# Reading a nanobody interface on a RelE/ParE toxin

A tyrosine stands out on one strand of the target, a type II toxin-antitoxin system RelE/ParE family toxin from a Chloroflexota bacterium. Nearby are a loop and helices that mix greasy and charged side chains. Every structure here is computer-generated, and every binding effect is predicted from those models rather than measured.

The target: MPTQVDSSEAFDKESRRLNRRFPSLEAEIDRLTTQLEQDARPGVKLAGIGYEAYKVRLPNRSARRGKSGGFRVIYQEKSGRLVLLLLLYSKTERADIPNDVIIRVIEEFG

The starting nanobody: QVQLQESGGGLVQAGGSLRLSCAASGNLRNILFMGWYRQAPGKEREFVAAIINETVTVYADSVKGRFTISRDNAKNTVYLQMNSLKPEDTAVYYCASSDGDYWGQGTQVTVSS

A model of the two together, with the target as the first chain:
Amino acid sequence: MPTQVDSSEAFDKESRRLNRRFPSLEAEIDRLTTQLEQDARPGVKLAGIGYEAYKVRLPNRSARRGKSGGFRVIYQEKSGRLVLLLLLYSKTERADIPNDVIIRVIEEFG
Amino acid sequence: QVQLQESGGGLVQAGGSLRLSCAASGNLRNILFMGWYRQAPGKEREFVAAIINETVTVYADSVKGRFTISRDNAKNTVYLQMNSLKPEDTAVYYCASSDGDYWGQGTQVTVSS
Repeated sequence: MPTQVDSSEAFDKESRRLNRRFPSLEAEIDRLTTQLEQDARPGVKLAGIGYEAYKVRLPNRSARRGKSGGFRVIYQEKSGRLVLLLLLYSKTERADIPNDVIIRVIEEFG
Repeated sequence: QVQLQESGGGLVQAGGSLRLSCAASGNLRNILFMGWYRQAPGKEREFVAAIINETVTVYADSVKGRFTISRDNAKNTVYLQMNSLKPEDTAVYYCASSDGDYWGQGTQVTVSS
């Protein structure tokens, strides 16, 4: 049985916002969803946070060459057959979301 | 690099309200994460609230329903509206951002019973 992939309200809200600027994002999310349904777990597992969650990078194929970074998705494996897309954001060069904040996102939306 | 200045602290009775401000000197539009932390005497600094991507807000359980974080990009400012304050909210409140490990001097909030 393939893994079911759902999304949080936080993910959906940001997806709608970012897709208006970057229409290729929908296709990248679809590719990620297909990988998850096939039991792949792309990206890096987040250590030390007490949840089975991953951070994965999606390319920004809508951006002009060399002008924008990619996107990051935080997703959580709720069970061996259920994955929740928790958070979507555009990654800047400077810094990323701290782990303690990711924990709060999981607790609020997970 | 964003520089941060907290303000708005003070003394308030239990049940009262305060609004904290965090003025940023850099370009706030490029900031992925803005958050508030607090530290009471003899305790470790703890997370209070954060705003991510201008649209996603998260709160510590102890402040949910009482505190609201928001941001105003035109003023380069993040706010923490604190309602229904309790003595256990007494602490120094610090603003932080993902644009660096900068913490301001903090602003004291004291809630008397």

Numbering runs sequentially along each chain, without an antibody scheme. Each variant is compared with the parent sequence, the best design so far.

At the start, the binder's CDR1 lies against target Tyr89 and the loop after it. CDR2 reaches the strand and helices, while framework Tyr37 hydrogen-bonds to target Asp100 and framework Lys64 pairs with target Glu108.

## The strand and its flanking helices

With Leu32Pro and Ile52Gly, is binding tightened or loosened? Greatly loosened, the prediction says. In the parent, Leu32 rests on target Tyr89, Asp96 and Ile97, and Ile52 on target Ile97 and Val101. The variant cannot be placed reliably. Proline restricts the backbone and glycine removes a side chain, so either could disturb this hydrophobic patch.

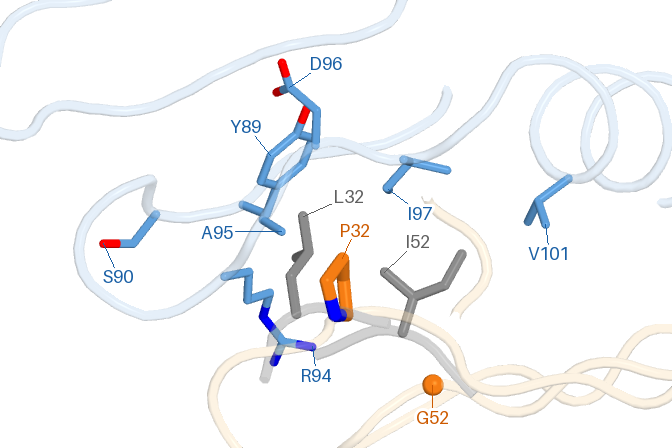
Leu32Pro and Ile52Gly near target Tyr89, Ile97 and Val101, with old side chains gray, new ones orange and target residues blue. Only one of the repeated predictions is pictured each time, with dashes for its possible hydrogen bonds; only those that persist from model to model count as bonds in the text.

Do Leu32Val, Val56Leu and Tyr59Phe leave the binder better or worse off? Better, in the model. Val32 keeps target Tyr89 and Ile97 but releases Asp96. Leu56 keeps target Ala10 and Phe109 but releases Leu87, while Phe59, like the tyrosine, only grazes target Arg104. Binder Val58 now reaches Phe109 too, so the hydrophobic fit may improve. All three edits carry forward.

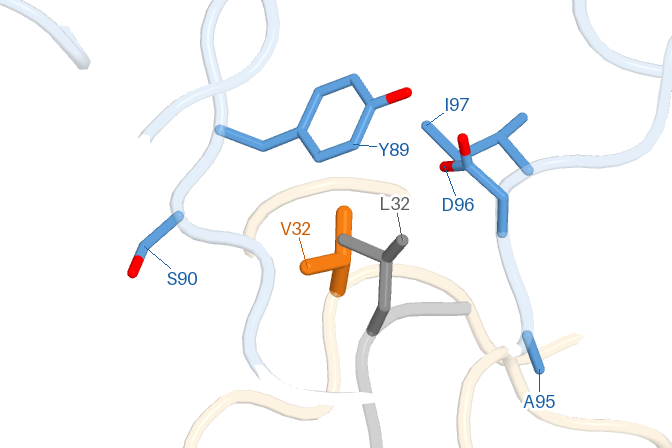
Leu32Val beside target Tyr89, Asp96 and Ile97.

What is the expected affinity change for Asn30Asp, Phe33Ile and Asp99Pro? A decrease. Ile33 trades the ring's contact with target Pro98 for Ile97, keeping Val101. Asp30 gains a backbone hydrogen bond to target Thr92 and Pro99 meets Pro98, but binder Tyr37 loses target Asp100, which may outweigh those gains. The parent stays.

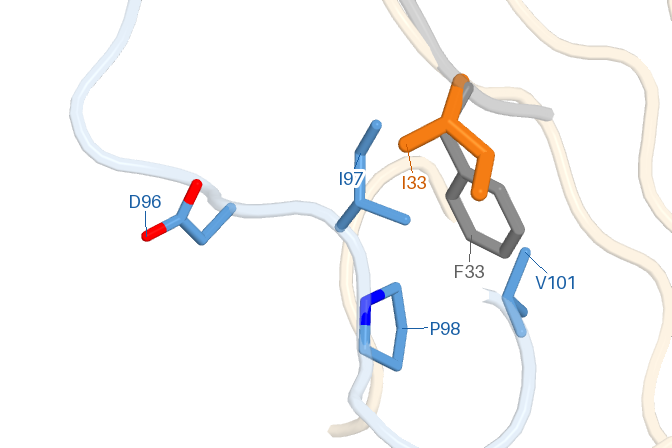
Phe33Ile beside target Ile97, Pro98 and Val101.

Is binding preserved with Asn53His, Phe59Leu and Ser98Val? No, it is predicted to fall sharply, and no dependable pose emerges. The parent's Asn53 lies against target Glu14 and hydrogen-bonds to the backbone of target Leu88. The other two positions hardly engage the target, making histidine a suspect, though an unproven one.

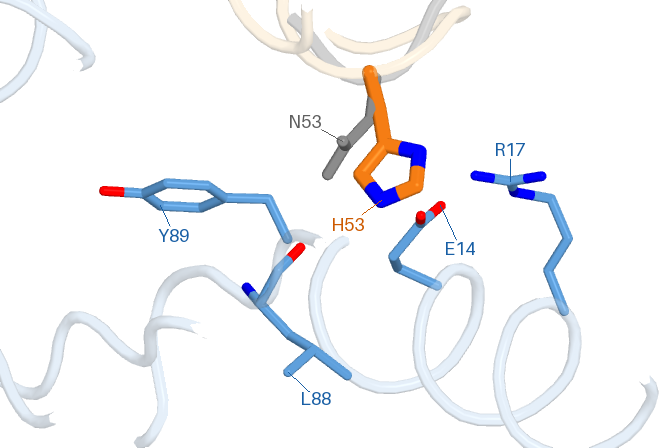
Asn53His near target Glu14 and Leu88, with the variant overlaid on the earlier pose.

Do Ala50Leu and Thr57Leu tighten or loosen binding? They loosen it greatly, by the look of the model. Leu50 presses on target Val101, which alanine only brushed, while position 57 stays marginal. The binder shifts, separating its Tyr37 from target Asp100 and its Ile52 from Val101. Leucine may be too bulky for position 50.

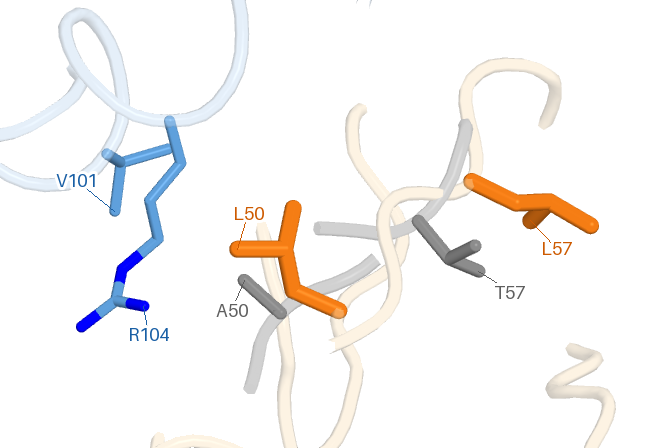
Ala50Leu and Thr57Leu with target Val101 and Arg104.

## The loop around target Pro98

Does the binder hold better or worse with Phe33Trp and Asp99Asn? Better, as computed. Trp33 keeps target Pro98 and Val101, adds Ile97 and hydrogen-bonds to the backbone of Asp96. Tryptophan offers both a broader ring and an NH donor, which phenylalanine lacks. In CDR3, Asn99 goes from the fringe to lying against target Asp96, with a hydrogen bond between their backbones. Removing a negative charge there plausibly helps too. Both edits are kept.

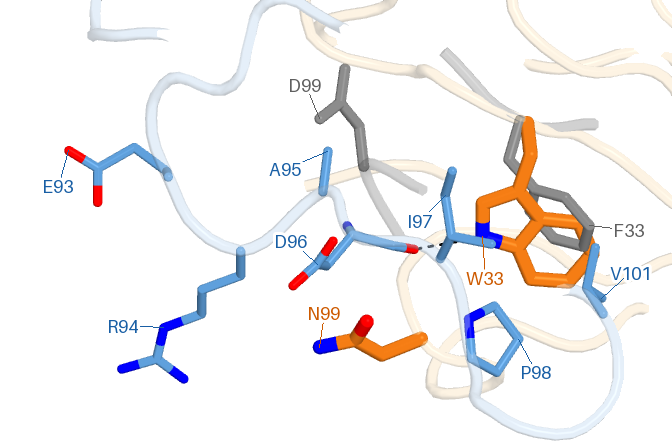
Phe33Trp and Asp99Asn beside target Asp96, Ile97, Pro98 and Val101.

How should affinity change with Ile52Val, Thr55Asp and Gly100Leu? An increase is predicted. Asp55 forms a salt bridge with target Lys13, which threonine scarcely reached, and Leu100 covers target Pro98, where glycine made no lasting contact. The smaller Val52 eases off target Val101. Elsewhere, binder Asn30 and Ser98 engage target Arg94, though Asn99 loses its backbone bond. Charge pairing and extra hydrophobic cover could both contribute, and all three edits join the parent sequence.

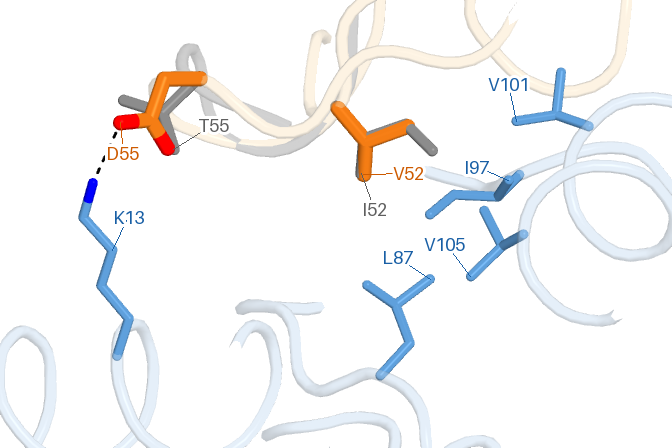
Ile52Val and Thr55Asp with target Lys13, Leu87, Ile97 and Val101.

Does binding survive Trp33Phe, Val52Leu and Leu100Gly? It is greatly reduced in the prediction. Phe33 gives up target Ile97 and the Asp96 backbone bond, and Gly100 leaves target Pro98. Leu52 sits more firmly on target Ile97 and Val101, but apparently cannot make up for the weaker hold on the loop.

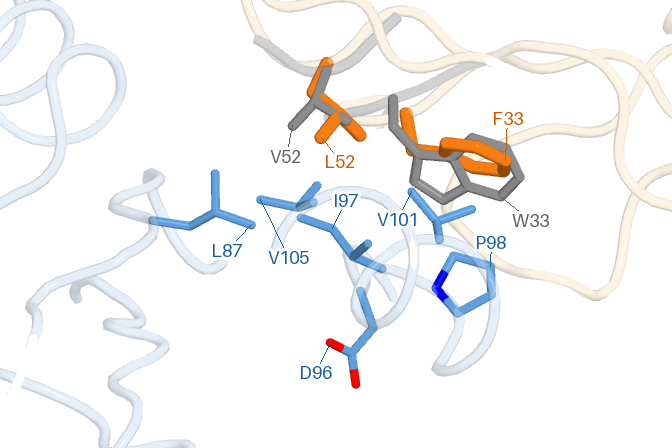
Trp33Phe and Val52Leu near target Asp96, Ile97, Pro98 and Val101.

## The surface around target Ala10 and Phe109

With Asn53Gln, Leu56Arg and Phe59Ala, does the grip tighten or loosen? The model loosens it considerably. Gln53 keeps the bond to target Leu88 but leaves Glu14, and position 59 remains peripheral. Arg56 stays on target Ala10 and Phe109 while exchanging Val105 for Glu9. A charged side chain probably suits this largely greasy spot poorly.

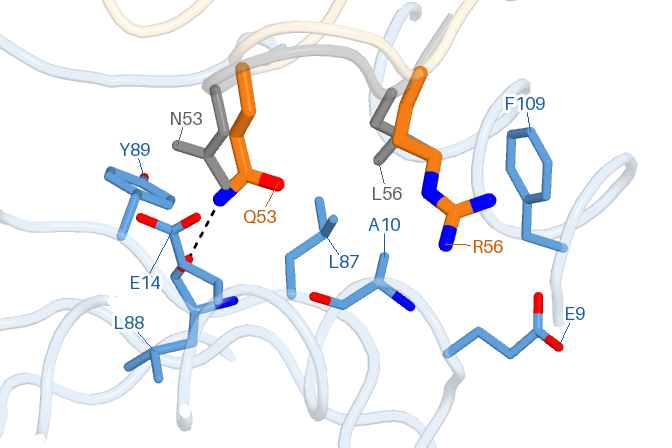
Leu56Arg and Asn53Gln with target Glu9, Ala10, Glu14, Leu88 and Phe109.

Is the Trp33Ile and Leu56Val variant a better or worse binder? Far worse, by prediction. Ile33 loses target Pro98 and cannot donate the side-chain hydrogen bond to Asp96. The shorter Val56 no longer reaches target Val105, and binder Val58 slips off Phe109. Both ends of the interface thin out together.

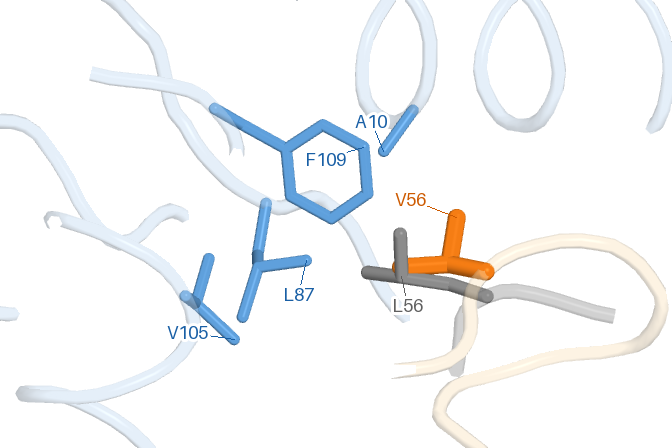
Leu56Val among target Ala10, Leu87, Val105 and Phe109.

What should Asn53His, Leu56Phe and Leu100Gly do to affinity? A large decrease is expected. His53 retains asparagine's contacts here, so histidine can fit. Phe56 spreads toward target Glu9 and Lys13 but loses Val105, and Gly100 abandons target Pro98. Those lost hydrophobic contacts offer the likelier explanation.

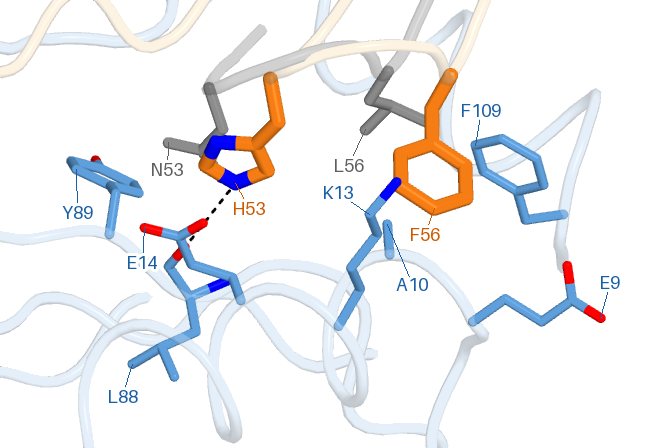
Leu56Phe and Asn53His with target Ala10, Lys13, Glu14, Leu88 and Phe109.

## The strand edge and target Thr92

Is binding maintained with Asn30Asp and Asn53Leu? No, the model has it reduced. Asp30 drops asparagine's contacts with target Thr92 and Arg94. Leu53 merely skims the strand and has no polar group to bond with the backbone of target Leu88. Either loss could matter.

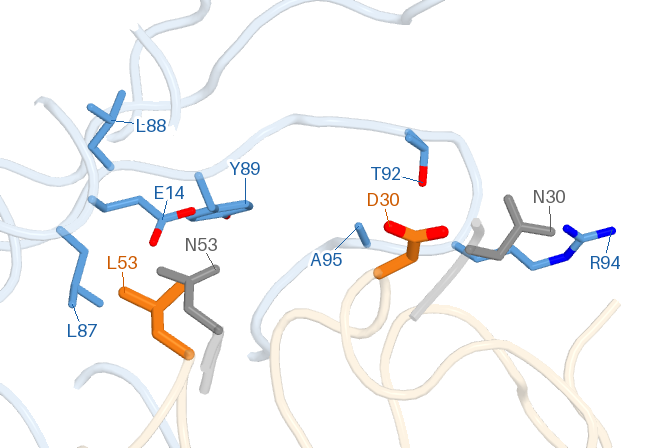
Asn53Leu and Asn30Asp with target Glu14, Leu88, Thr92 and Arg94.

Do Val32Ile, Trp33Phe and Asn53Phe strengthen or weaken binding? They weaken it greatly, as modelled. Ile32 adds target Asp96 and Phe53 adds Tyr89. However, the backbone bonds to target Asp96 and Leu88 disappear, as does binder Asn30's bond to Thr92. Extra nonpolar contact seems a poor substitute for these hydrogen bonds.

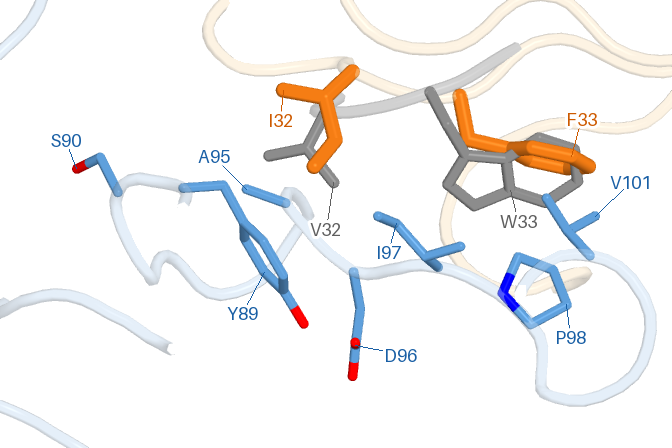
Val32Ile and Trp33Phe beside target Tyr89, Asp96, Ile97 and Pro98.

Do Asn53Leu, Asp55Gly and Val58Pro make for better or worse binding? Worse, the calculation suggests. Leu53 settles against target Leu87 and Tyr89 without the Leu88 bond, and Gly55 forfeits the salt bridge to target Lys13. Pro58 keeps target Arg104 and Phe109 but loses Val105. A new backbone bond from binder Phe59 to target Glu108 apparently does not compensate.

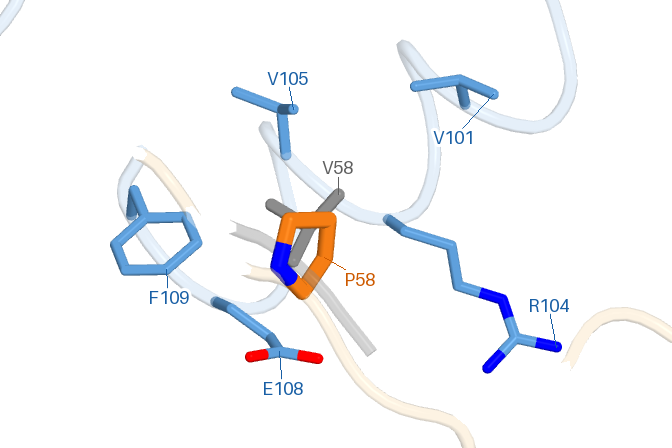
Val58Pro beside target Arg104, Val105 and Phe109.

What affinity change is expected from Arg29Asp and Asn30Asp? None to speak of. Position 29 stays at the margin despite its reversed charge. This time Asp30 keeps the hydrogen bond to target Thr92 and the contact with Arg94, so aspartate appears tolerable there, depending on the accompanying edits. The parent is retained.

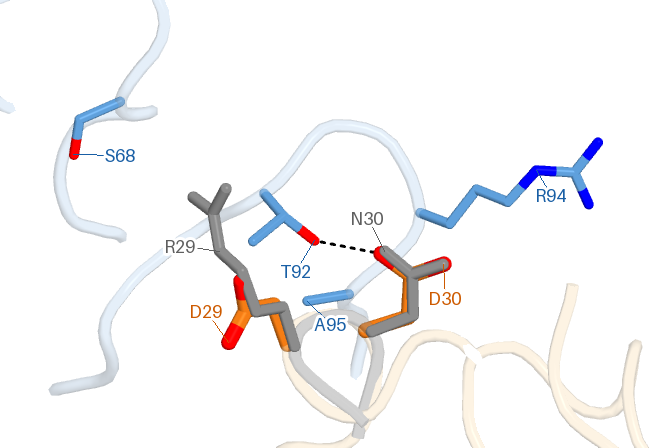
Asn30Asp and Arg29Asp near target Thr92, Arg94 and Ala95.

## Target Val101 and the loop's outer rim

Is binding preserved after Asn30Gln and Ala50Leu? No, a steep drop is predicted, with no trustworthy pose. The parent's Ala50 already touches target Val101, so leucine may again crowd it. The longer glutamine could also upset the bond to target Thr92.

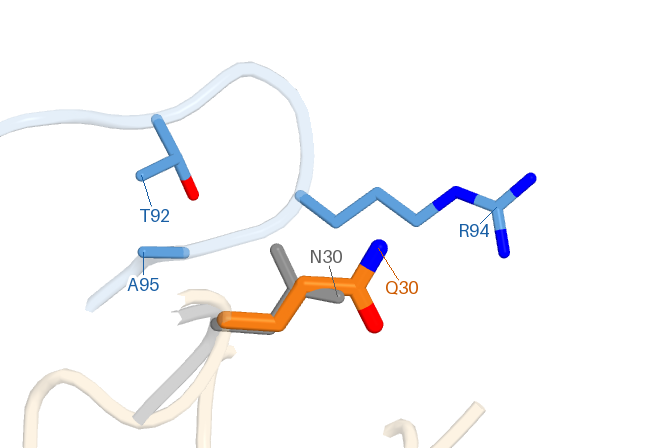
Asn30Gln near target Thr92 and Arg94, with the variant overlaid on the earlier pose.

With Arg29Tyr, Trp33Val and Val52Glu, is binding tighter or looser? Much looser in the prediction, which finds no convincing arrangement. Valine cannot match tryptophan's reach across the loop, and glutamate would bring a charge near target Leu87, Ile97 and Val101. Both seem likelier causes than peripheral position 29.

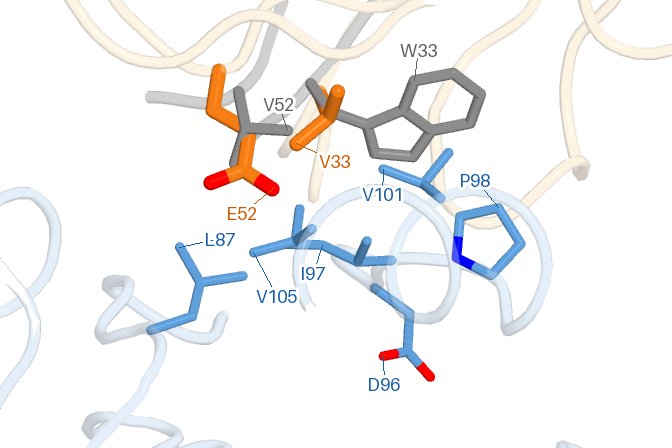
Trp33Val and Val52Glu near target Ile97, Pro98 and Val101, with the variant overlaid on the earlier pose.

Do Thr57Arg, Asn99Tyr and Tyr102Trp leave binding better or worse? Neither, as the computed binding looks about equal. Tyr99 exchanges target Asp96 for Glu93, and binder Ser98 moves its hydrogen bond from target Arg94 to Glu93. Positions 57 and 102 contribute little before or after. The changes may balance out, and the parent stays.

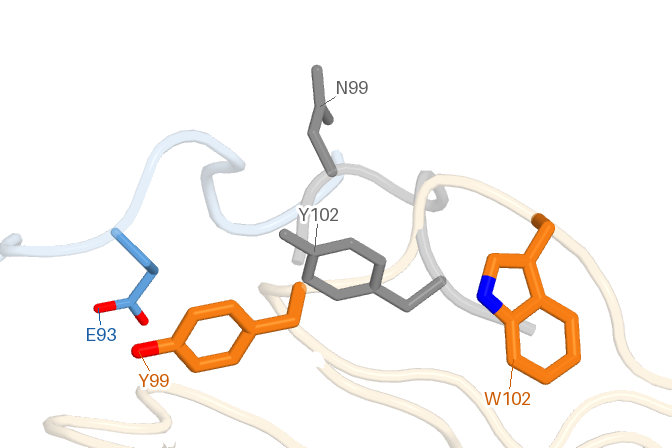
Asn99Tyr and Tyr102Trp near target Glu93, with the old binder overlaid on the new pose.

How is affinity expected to respond to Arg29Ser, Ala50Met and Ser98Thr? With a large decrease, and the binder's placement becomes uncertain. Methionine may overfill the space by target Val101, as leucine seemed to. Threonine's extra methyl could also disturb serine's bond to the backbone of target Arg94.

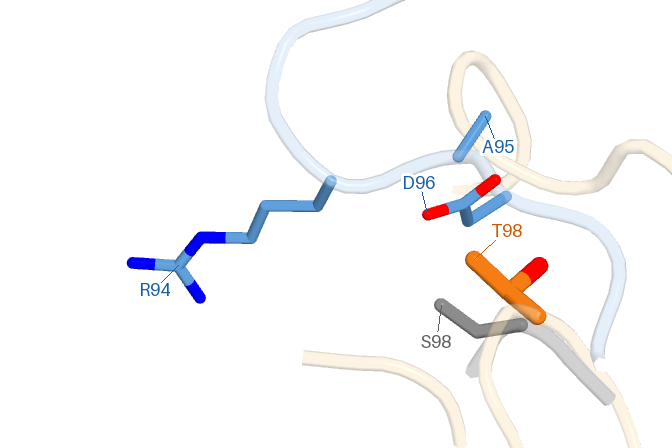
Ser98Thr near target Arg94, Ala95 and Asp96, with the variant overlaid on the earlier pose.

## What this target wants

The best design carries Leu32Val, Phe33Trp, Ile52Val, Thr55Asp, Val56Leu, Tyr59Phe, Asp99Asn and Gly100Leu. It is predicted to bind far better than the starting nanobody, with a confidently modelled interface.

Its sequence: QVQLQESGGGLVQAGGSLRLSCAASGNLRNIVWMGWYRQAPGKEREFVAAIVNEDLTVFADSVKGRFTISRDNAKNTVYLQMNSLKPEDTAVYYCASSNLDYWGQGTQVTVSS

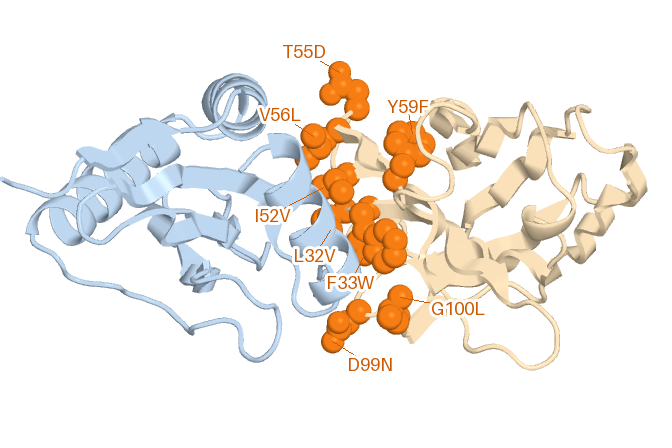
The final complex, with the target pale blue, the binder pale orange and side chains that differ from the start as orange spheres.

Since every variant combines edits, the preferences at single positions are inferences. Along the target's loop, the predictions favor tryptophan at binder position 33, covering Ile97, Pro98 and Val101 while bonding to the Asp96 backbone. Binder Val32 adds hydrophobic contact with target Tyr89 and Ile97, and binder Leu100 with Pro98. Small polar side chains at binder positions 30 and 98 suit target Thr92 and Arg94.

On the strand and helices, the predictions favor binder Asn53 for the target's Leu88 backbone, an acid at 55 for target Lys13, and the aliphatic Leu56 and Val58 for target Val105 and Phe109. The framework supplies polar partners: Tyr37 for target Asp100, Asp61 for target Arg104 and Lys64 for target Glu108.

Binder positions 29, 57, 99 and 102 look more forgiving. The predictions argue against anything bulky in place of Ala50, a smaller side chain at 33, a nonpolar one at 53, or a charge at 52 or 56.